User: A lysine on a helix of the archaeal DNA/RNA-binding protein Alba sits ringed by aromatic and valine residues from a 90-residue minibinder. What does the site around it want from a binder?

The target is: MTDTPIRNQQHNEKFKSETNEIFIGNKPFMKYVVASLMQLQKQENKEAVIKARGKFISRAVDIAEVTKKKLKETDNLELKEEIKIGTDSFKNTEGKDINVSTIDILLRKQ

The starting binder is: GIEKYLSREQLRDIFKQFLVNFVNNDDDEPFTAEFDEEFLDSEEPEVARAVRKSGSYLYDKYKEVDPDDAEESFKAFLDILEDYFDEEFQ

This is the structural model for those sequences.
């Protein structure tokens, strides 16, 4: 049974040029790491938020840890980490109620 | 090449905007989002419009690329964007 929420799709939506949220899913691991790094490097951005649900939570932790290590190695930046866990409720494509654990990993520049 | 129309800083900004939207797009959903062309601040409006509409092409090609780091990812992205511009203007 899928735990992926149904997304609201609209034509001609603009890219979210100001988003600092990265939602972990099935894409290759390093693409999430690179996205996180680009948000944190040389942009005067103060933070990036790595978000995940259910089976992707362990992957989000791995991505956050690799991102922190790479940023320290490339830019000598230390990140402060803040973690929030929770639960999302939604209906799957069959209309069944689903509850799933969530994590938000906030990576902030000092 | 595209570098006669867009600075390297503009190209990095395009890549950063694309990449966050790329990773956040659900795997089974069409990639229909358009760039916010206002951030380009260009006197070349047809170039800005081409960039704005490039998202689905970039998505289809970039998902097949698996570079090892951020700089290689950016270079791969630039190659894809260059191919898109060659098709649109030539």
């Amino acid at each position: 049974m899928t735990d992926t929420p149904i997304r609201n799709q609209q034509h001609n939506e603009k890219f979210k040029s100001e988003t600092n949220e990265i939602f972990i899913g099935n894409k290759p691991f390093m693409k999430y790491v690179v996205a996180s790094l680009m948000q944190l490097q040389k942009q005067e951005n103060k933070e990036a938020v790595i978000k995940a649900r259910g089976k992707f939570i362990s992957r989000a932790v791995d991505i956050a840890e690799v991102t922190k290590k790479k940023l320290k190695e490339t830019d000598n930046l230390e990140l402060k980490e803040e973690i929030k866990i929770g639960t999302d409720s939604f209906k799957n494509t069959e209309g069944k109620d689903i509850n799933v654990s969530t994590i938000d990993i906030l990576l902030r520049k000092q | 090449g595209i570098e006669k129309y867009l600075s390297r800083e503009q190209l990095r900004d395009i890549f950063k905007q694309f990449l966050v939207n790329f990773v956040n797009n659900d795997d089974d959903e069409p990639f229909t989002a358009e760039f916010d062309e206002e951030f380009l601040d260009s006197e070349e409006p047809e170039v800005a419009r081409a960039v704005r509409k490039s998202g689905s092409y970039l998505y289809d090609k970039y998902k097949e690329v698996d570079p090892d780091d951020a700089e290689e990812s950016f270079k791969a992205f630039l190659d894809i964007l260059e191919d898109y511009f060659d098709e649109e203007f030539q």

Reply: That lysine is target Lys31. The binder's first helix lies against it and the neighbouring Val34, Ala35 and Met38. All structures and outcomes here are computed by a predictive model, with none confirmed by experiment.

User: Take binder mutations Lys16Ala/Phe22Tyr, both in the first helix. Lys16 rests on target Met38, and Phe22 on target Lys27 and Lys31. What happens?

Reply: The pair is predicted to weaken binding, so the start remains the current lead. Ala16 touches target Met38 and Lys42, but the binder shifts, Tyr22 leaves Lys31, and a salt bridge to Lys27 disappears. Those losses may be the cost, though neither mutation can be singled out.

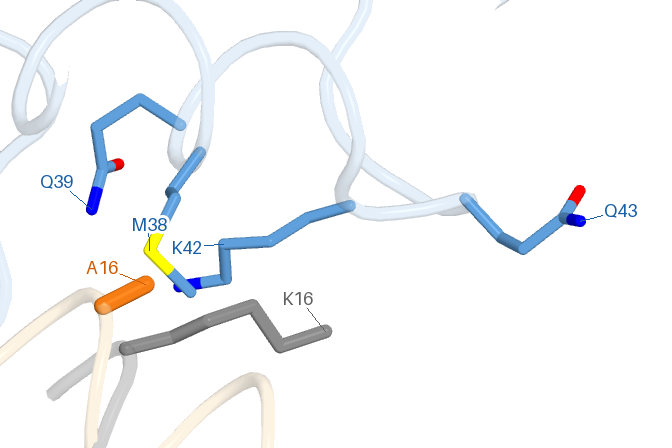
Lys16Ala is shown near target Met38, Gln39 and Lys42, with the old side chain gray, the new one orange and target residues blue. In every panel, a dashed line is a polar contact in that particular model; the text counts only contacts that most of the models share.

User: What about Tyr62Arg? In the third helix, binder Tyr62 leans on target Lys31 and hydrogen-bonds to it through its own backbone.

Reply: It scores far below the current lead, and the binder has no reliable placement. Arginine probably brings an unwelcome positive charge where a ring lay against the lysine.

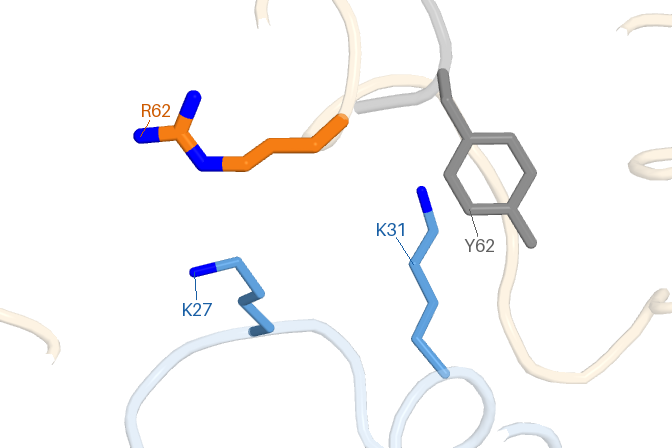
Tyr62Arg is overlaid on the earlier pose, beside target Lys27 and Lys31.

User: And Val23Tyr? Late in the first helix, binder Val23 nestles among target Lys31, Tyr32 and Ala35.

Reply: This is predicted to be very damaging. No convincing complex emerges, plausibly because the space that holds valine is too small for an aromatic ring.

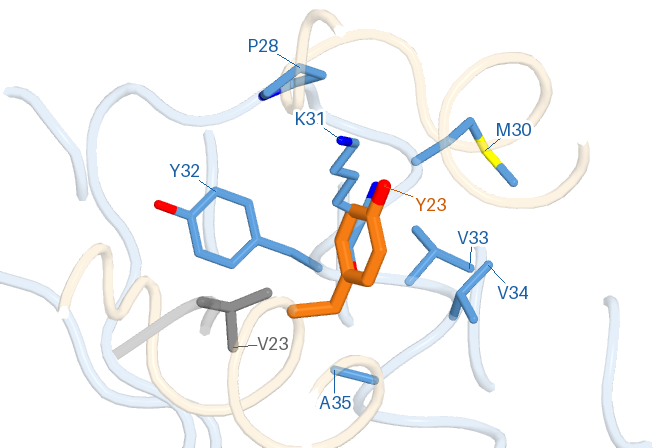
Val23Tyr is superimposed on the earlier pose, among target Lys31, Tyr32 and Ala35.

User: How does Lys16Ala/Asn25His fare? Binder Lys16 touches target Met38, and the backbone of loop residue Asn25 hydrogen-bonds to target Lys27.

Reply: It is predicted to diminish binding. His25 keeps that bond, and Ala16 adds contacts with target Gln39 and Lys42. However, the binder moves, taking its Leu19 off target Val34 and its Phe22 off target Lys31, which may outweigh the gains.

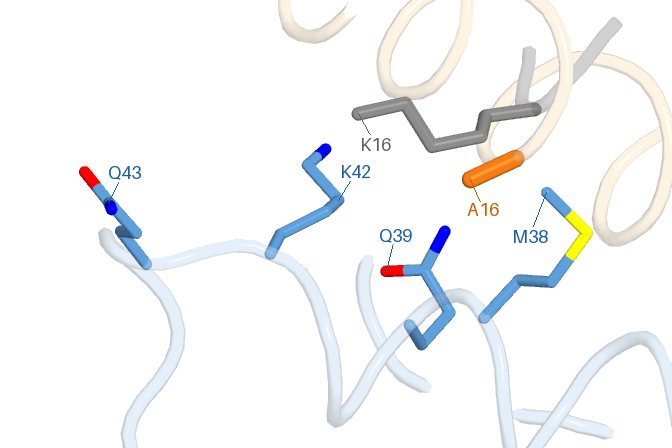
Lys16Ala appears with target Met38, Gln39 and Lys42.

User: What does Asn21Gln do? Asn21, in the binder's first helix, lies against target Phe15.

Reply: It is predicted to strengthen binding, and this variant becomes the current lead. Gln21 meets target Lys16 and Ser17 instead, while binder Gln17 hydrogen-bonds to Ser17 and binder Phe15 reaches target Val34. The extra methylene may let the amide sit more comfortably along this polar stretch.

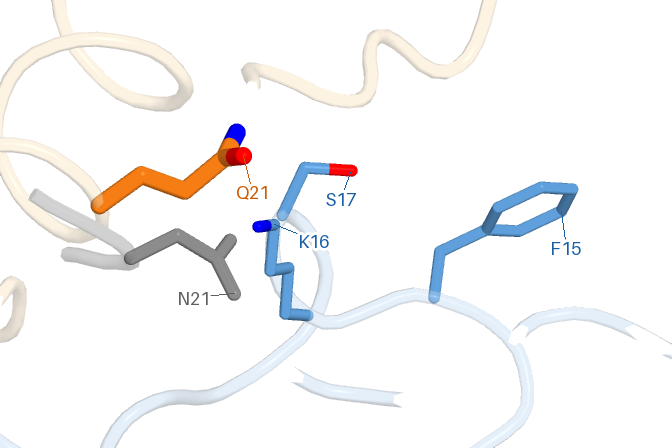
Asn21Gln is drawn beside target Phe15, Lys16 and Ser17.

User: With Gln21 in place, what about Val23Ile, at the valine touching target Lys31, Tyr32 and Ala35?

Reply: It scores far below the current lead. Ile23 keeps those neighbours and adds a backbone hydrogen bond to target Lys27, but the binder is displaced and its Asp13 loses a salt bridge to target Lys42. Even one extra carbon seems to crowd this spot.

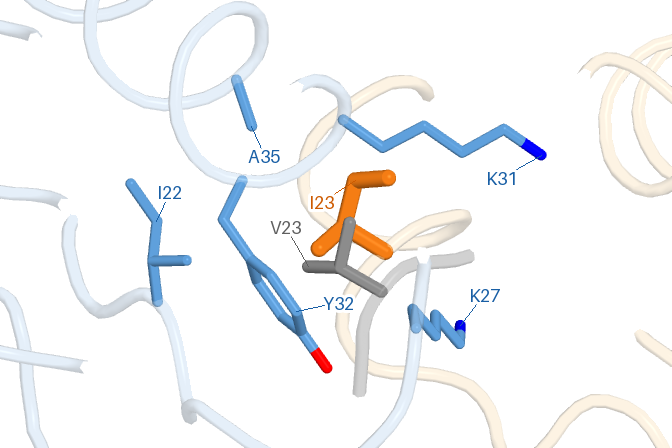
Val23Ile is shown near target Lys31, Tyr32 and Ala35, with the old binder laid onto the new pose.

User: Consider Arg12Tyr/Phe22Asp/Val23Gln, all in the first helix. Arg12 grazes target Met38, Phe22 covers target Lys27 and Lys31, and Val23 sits against target Lys31, Tyr32 and Ala35.

Reply: Together they are predicted to be severely harmful, leaving no dependable binding position. Turning two nonpolar contact residues polar is a likely cause, but the three effects cannot be separated.

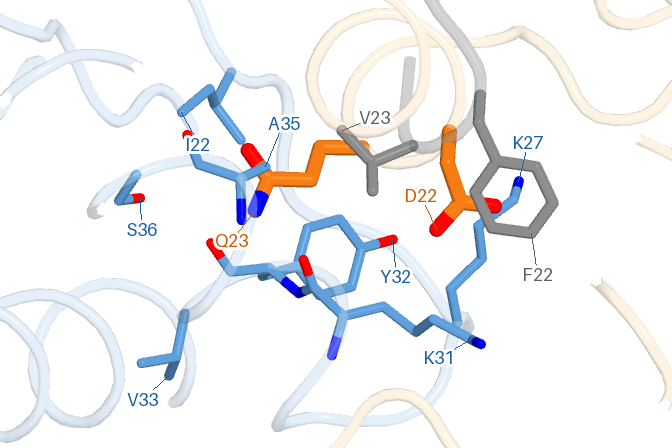
Val23Gln and Phe22Asp are overlaid on the earlier pose, near target Lys27, Lys31, Tyr32 and Ala35.

User: And Val20Leu/Asn24Ala/Ser73Phe? In the first helix, Val20 touches target Thr19, while Asn24 hydrogen-bonds to target Arg7 and to the backbone of target strand residues Glu21 and Phe23. Ser73, in the fourth helix, meets target Val34.

Reply: This variant is predicted to weaken binding greatly, and its placement is uncertain. Alanine cannot make asparagine's side-chain hydrogen bonds, and the two larger residues may crowd the interface. Any of these could contribute.

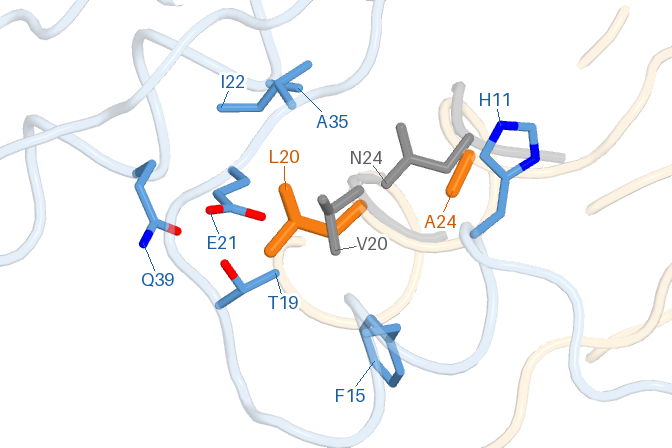
Val20Leu and Asn24Ala appear with target Thr19, Glu21, Ile22 and Gln39.

User: What about Asp27Ala? This binder loop aspartate forms a salt bridge with target Lys27.

Reply: The mutation is predicted to be harmful. Ala27 makes no lasting contact, and binder Phe15 loses target Val34. The charge pair probably helps secure the loop.

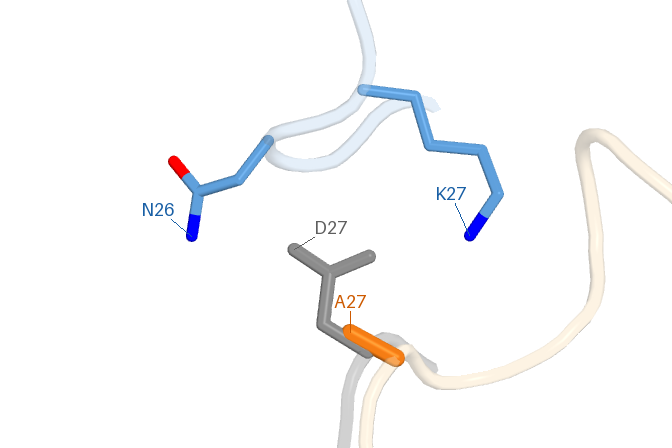
Asp27Ala is drawn beside target Asn26 and Lys27.

User: How about Phe22Ile, replacing the ring that lies on target Lys27 and Lys31?

Reply: Binding is predicted to diminish sharply. Ile22 only brushes Lys27, and the binder shifts, pulling its Phe15 and Leu19 off target Val34. A broad ring likely covers the lysines' hydrocarbon stems better than a short, branched chain does.

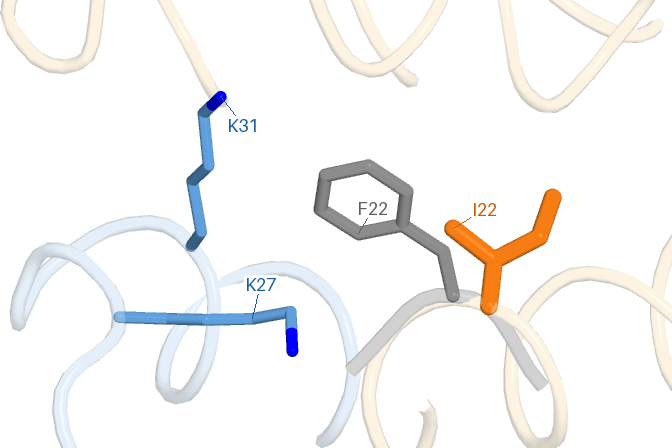
Phe22Ile is shown with target Lys27 and Lys31.

User: And Phe22Tyr/Asp68Ser? Phe22 contacts those same lysines, while binder loop residue Asp68 skims target Met30.

Reply: The pair scores below the current lead. In a shifted pose, Tyr22 makes a backbone hydrogen bond to target Lys27 but no longer rests on either lysine, and Ser68 still hardly reaches Met30. The lost ring contact may matter, although neither mutation is tested alone.

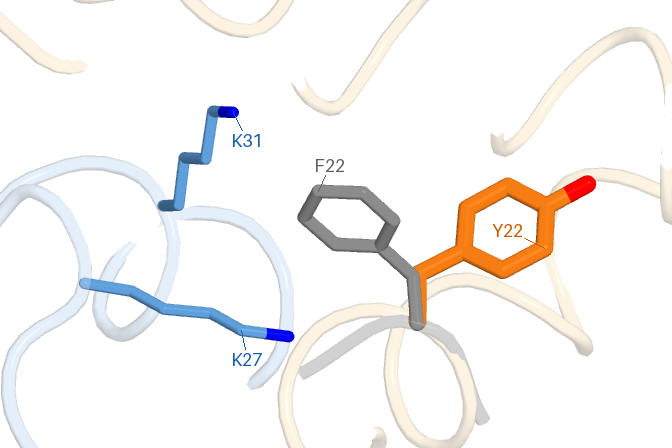
Phe22Tyr appears beside target Lys27 and Lys31.

User: What does Pro30Trp do? This binder loop proline has no persistent contact with the target.

Reply: It is predicted to be highly damaging, with no trustworthy docked arrangement. The contacts do not explain this; proline's rigidity may help shape the loop.

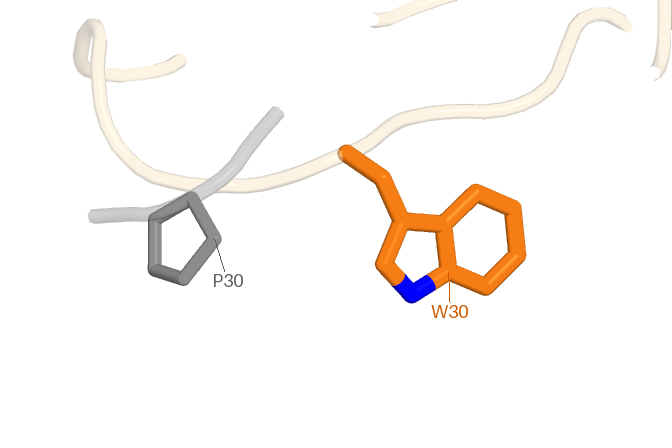
Pro30Trp is overlaid on the earlier pose, with no target residue near enough to draw.

User: What about Lys16Ala/Val65Ile? Binder Lys16 now touches target Met38, Gln39 and Lys42, and the backbone of loop residue Val65 hydrogen-bonds to target Lys31.

Reply: This variant scores far below the current lead. Ala16 stays against Met38 and Lys42 and bonds to Gln39 through its backbone, but the binder moves, Ile65 loses hold of the target, and binder Asp13 loses its salt bridge. Those broken polar links may account for the drop.

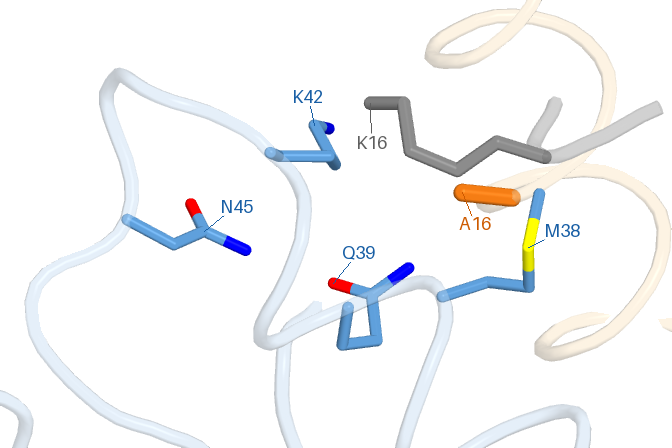
Lys16Ala is drawn with target Met38, Gln39 and Lys42.

User: And Lys16Ala/Phe22Tyr, now alongside Gln21? Binder Lys16 meets target Met38, Gln39 and Lys42, and Phe22 meets target Lys27 and Lys31.

Reply: Here the pair is predicted to boost binding, and both mutations join the current lead. Ala16 touches Met38 and Lys42 and makes a backbone hydrogen bond to Gln39. Tyr22 rests on both Lys27 and Lys31 and hydrogen-bonds to the latter. As the pose adjusts, binder Arg12 engages target Met38 and Gln41. The same pair scores below the start when position 21 is asparagine, so context matters, perhaps by deciding whether the ring can stay on both lysines.

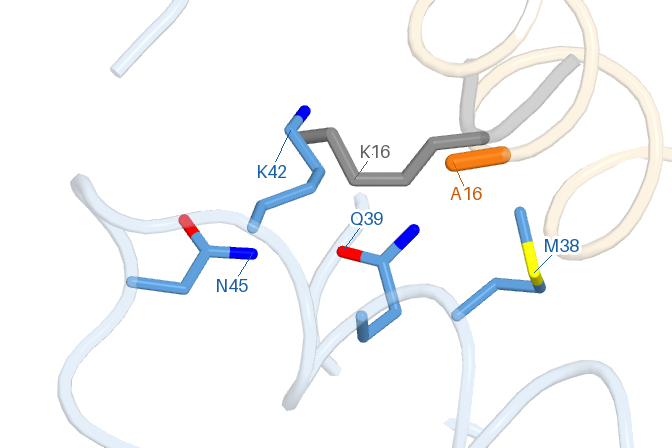
Lys16Ala is shown near target Met38, Gln39 and Lys42.

User: How does Gln17Asn/Asp28Gln fare? Gln17, in the first helix, lightly touches target Gln39 and Lys42; binder loop residue Asp28 has no regular partner on the target.

Reply: It is predicted to weaken binding substantially. Asn17 hydrogen-bonds to target Phe15, Thr19, Gln39 and Lys42, and Gln28 grazes target Lys27. Yet the binder shifts, losing its Asp13 salt bridge and the contact of its Phe15 and Leu19 with target Val34. New hydrogen bonds apparently cannot repay those losses.

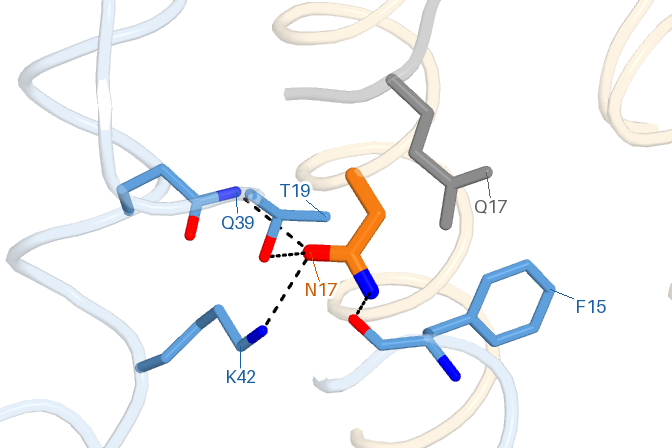
Gln17Asn appears among target Phe15, Thr19, Gln39 and Lys42, with the old binder laid onto the new pose.

User: What about Asp69Asn, at a binder loop position that just reaches target Val34?

Reply: It is predicted to be tolerated, scoring about level with the current lead, and is not carried forward. Asn69 remains at the margin, so the charge probably matters little, though binder Ala16 loses its hydrogen bond to target Gln39.

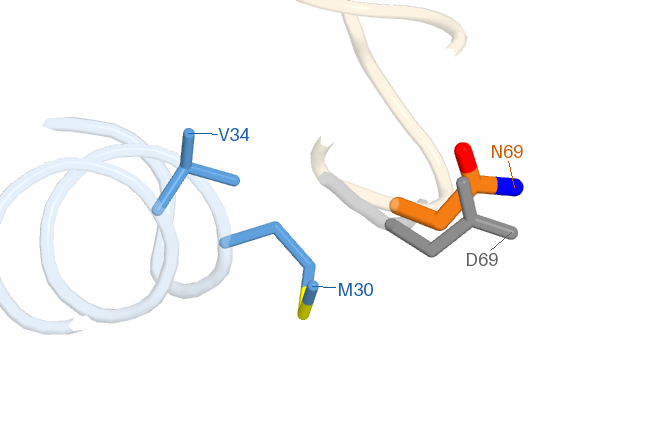
Asp69Asn is drawn near target Met30 and Val34.

User: And Leu19Ala/Asp26Thr/Glu43Leu? Leu19, in the first helix, lies on target Val34 and Ala35. In the binder's loops, Asp26 forms a salt bridge with target Lys14, and Glu43 makes no steady contact.

Reply: The combination is predicted to be advantageous and becomes the current lead. Ala19 keeps only Ala35, neither Thr26 nor Leu43 engages the target, and some hydrogen bonds vanish, including that from binder Tyr22 to target Lys31. The contacts do not explain the gain, and no single mutation can take credit.

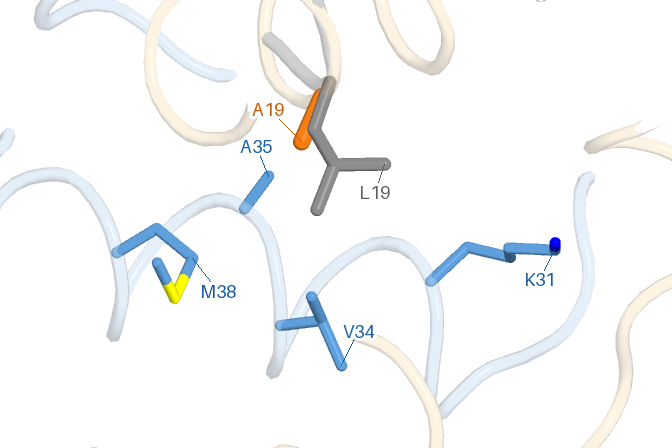
Leu19Ala is shown beside target Val34, Ala35 and Met38.

User: What does Val23Phe do? The valine now sits among target Lys27, Lys31, Tyr32 and Ala35.

Reply: It scores far below the current lead and yields no credible pose. Like the other replacements here, phenylalanine is larger than valine and probably does not fit.

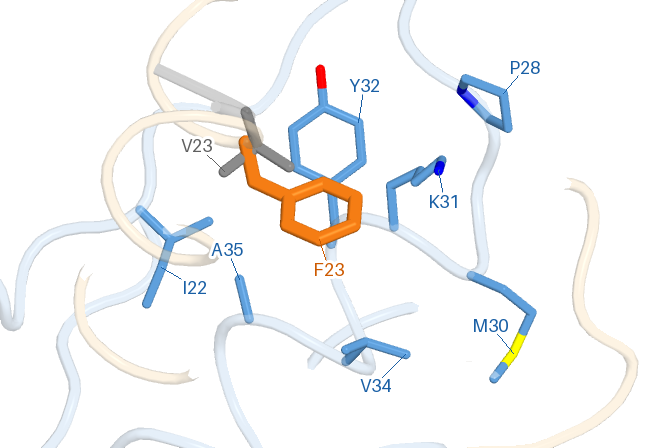
Val23Phe is superimposed on the earlier pose, among target Lys31, Tyr32 and Ala35.

User: Which design is best overall?

Reply: The one carrying Lys16Ala/Leu19Ala/Asn21Gln/Phe22Tyr/Asp26Thr/Glu43Leu scores far above the start, with a confidently predicted interface.

Its sequence is: GIEKYLSREQLRDIFAQFAVQYVNNTDDEPFTAEFDEEFLDSLEPEVARAVRKSGSYLYDKYKEVDPDDAEESFKAFLDILEDYFDEEFQ

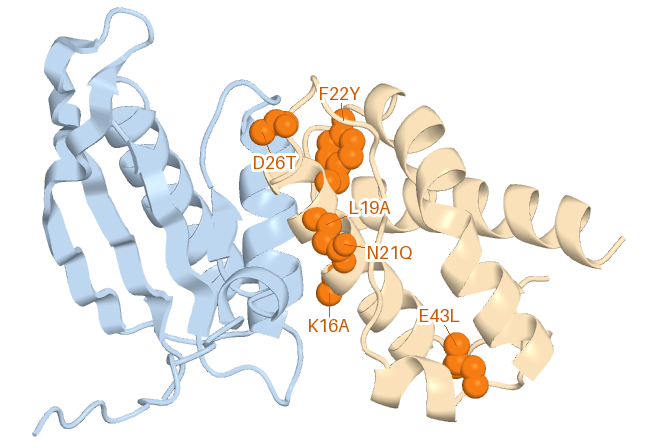
The whole final complex shows the target in pale blue and the binder in pale orange, with side chains that differ from the start as orange spheres.

User: So what does this target want?

Reply: The predictions favor a helix fitted closely against the target surface from Lys27 to Lys42. At its core are binder Val23, tucked against target Lys31, Tyr32 and Ala35, and an aromatic ring at binder position 22 spanning target Lys27 and Lys31. Binder Phe15 covers target Val34 and Met38, and binder Val20 meets target Thr19, Ala35 and Gln39. Glutamine is preferred to asparagine at binder position 21, while alanines at 16 and 19 are supported only in particular combinations.

Polar links surround this core. Binder Asp13 and Asp27 pair with target Lys42 and Lys27, the amide of binder Asn24 bonds to the target's strand backbone, and the backbones of binder Tyr62 and Val65 hold target Lys31.

The predictions argue against enlarging binder Val23, removing the rings at 22 or 62, dropping the charge at 27, or putting tryptophan in place of Pro30. They also suggest caution with new hydrogen bonds that come at the expense of existing packing and salt bridges.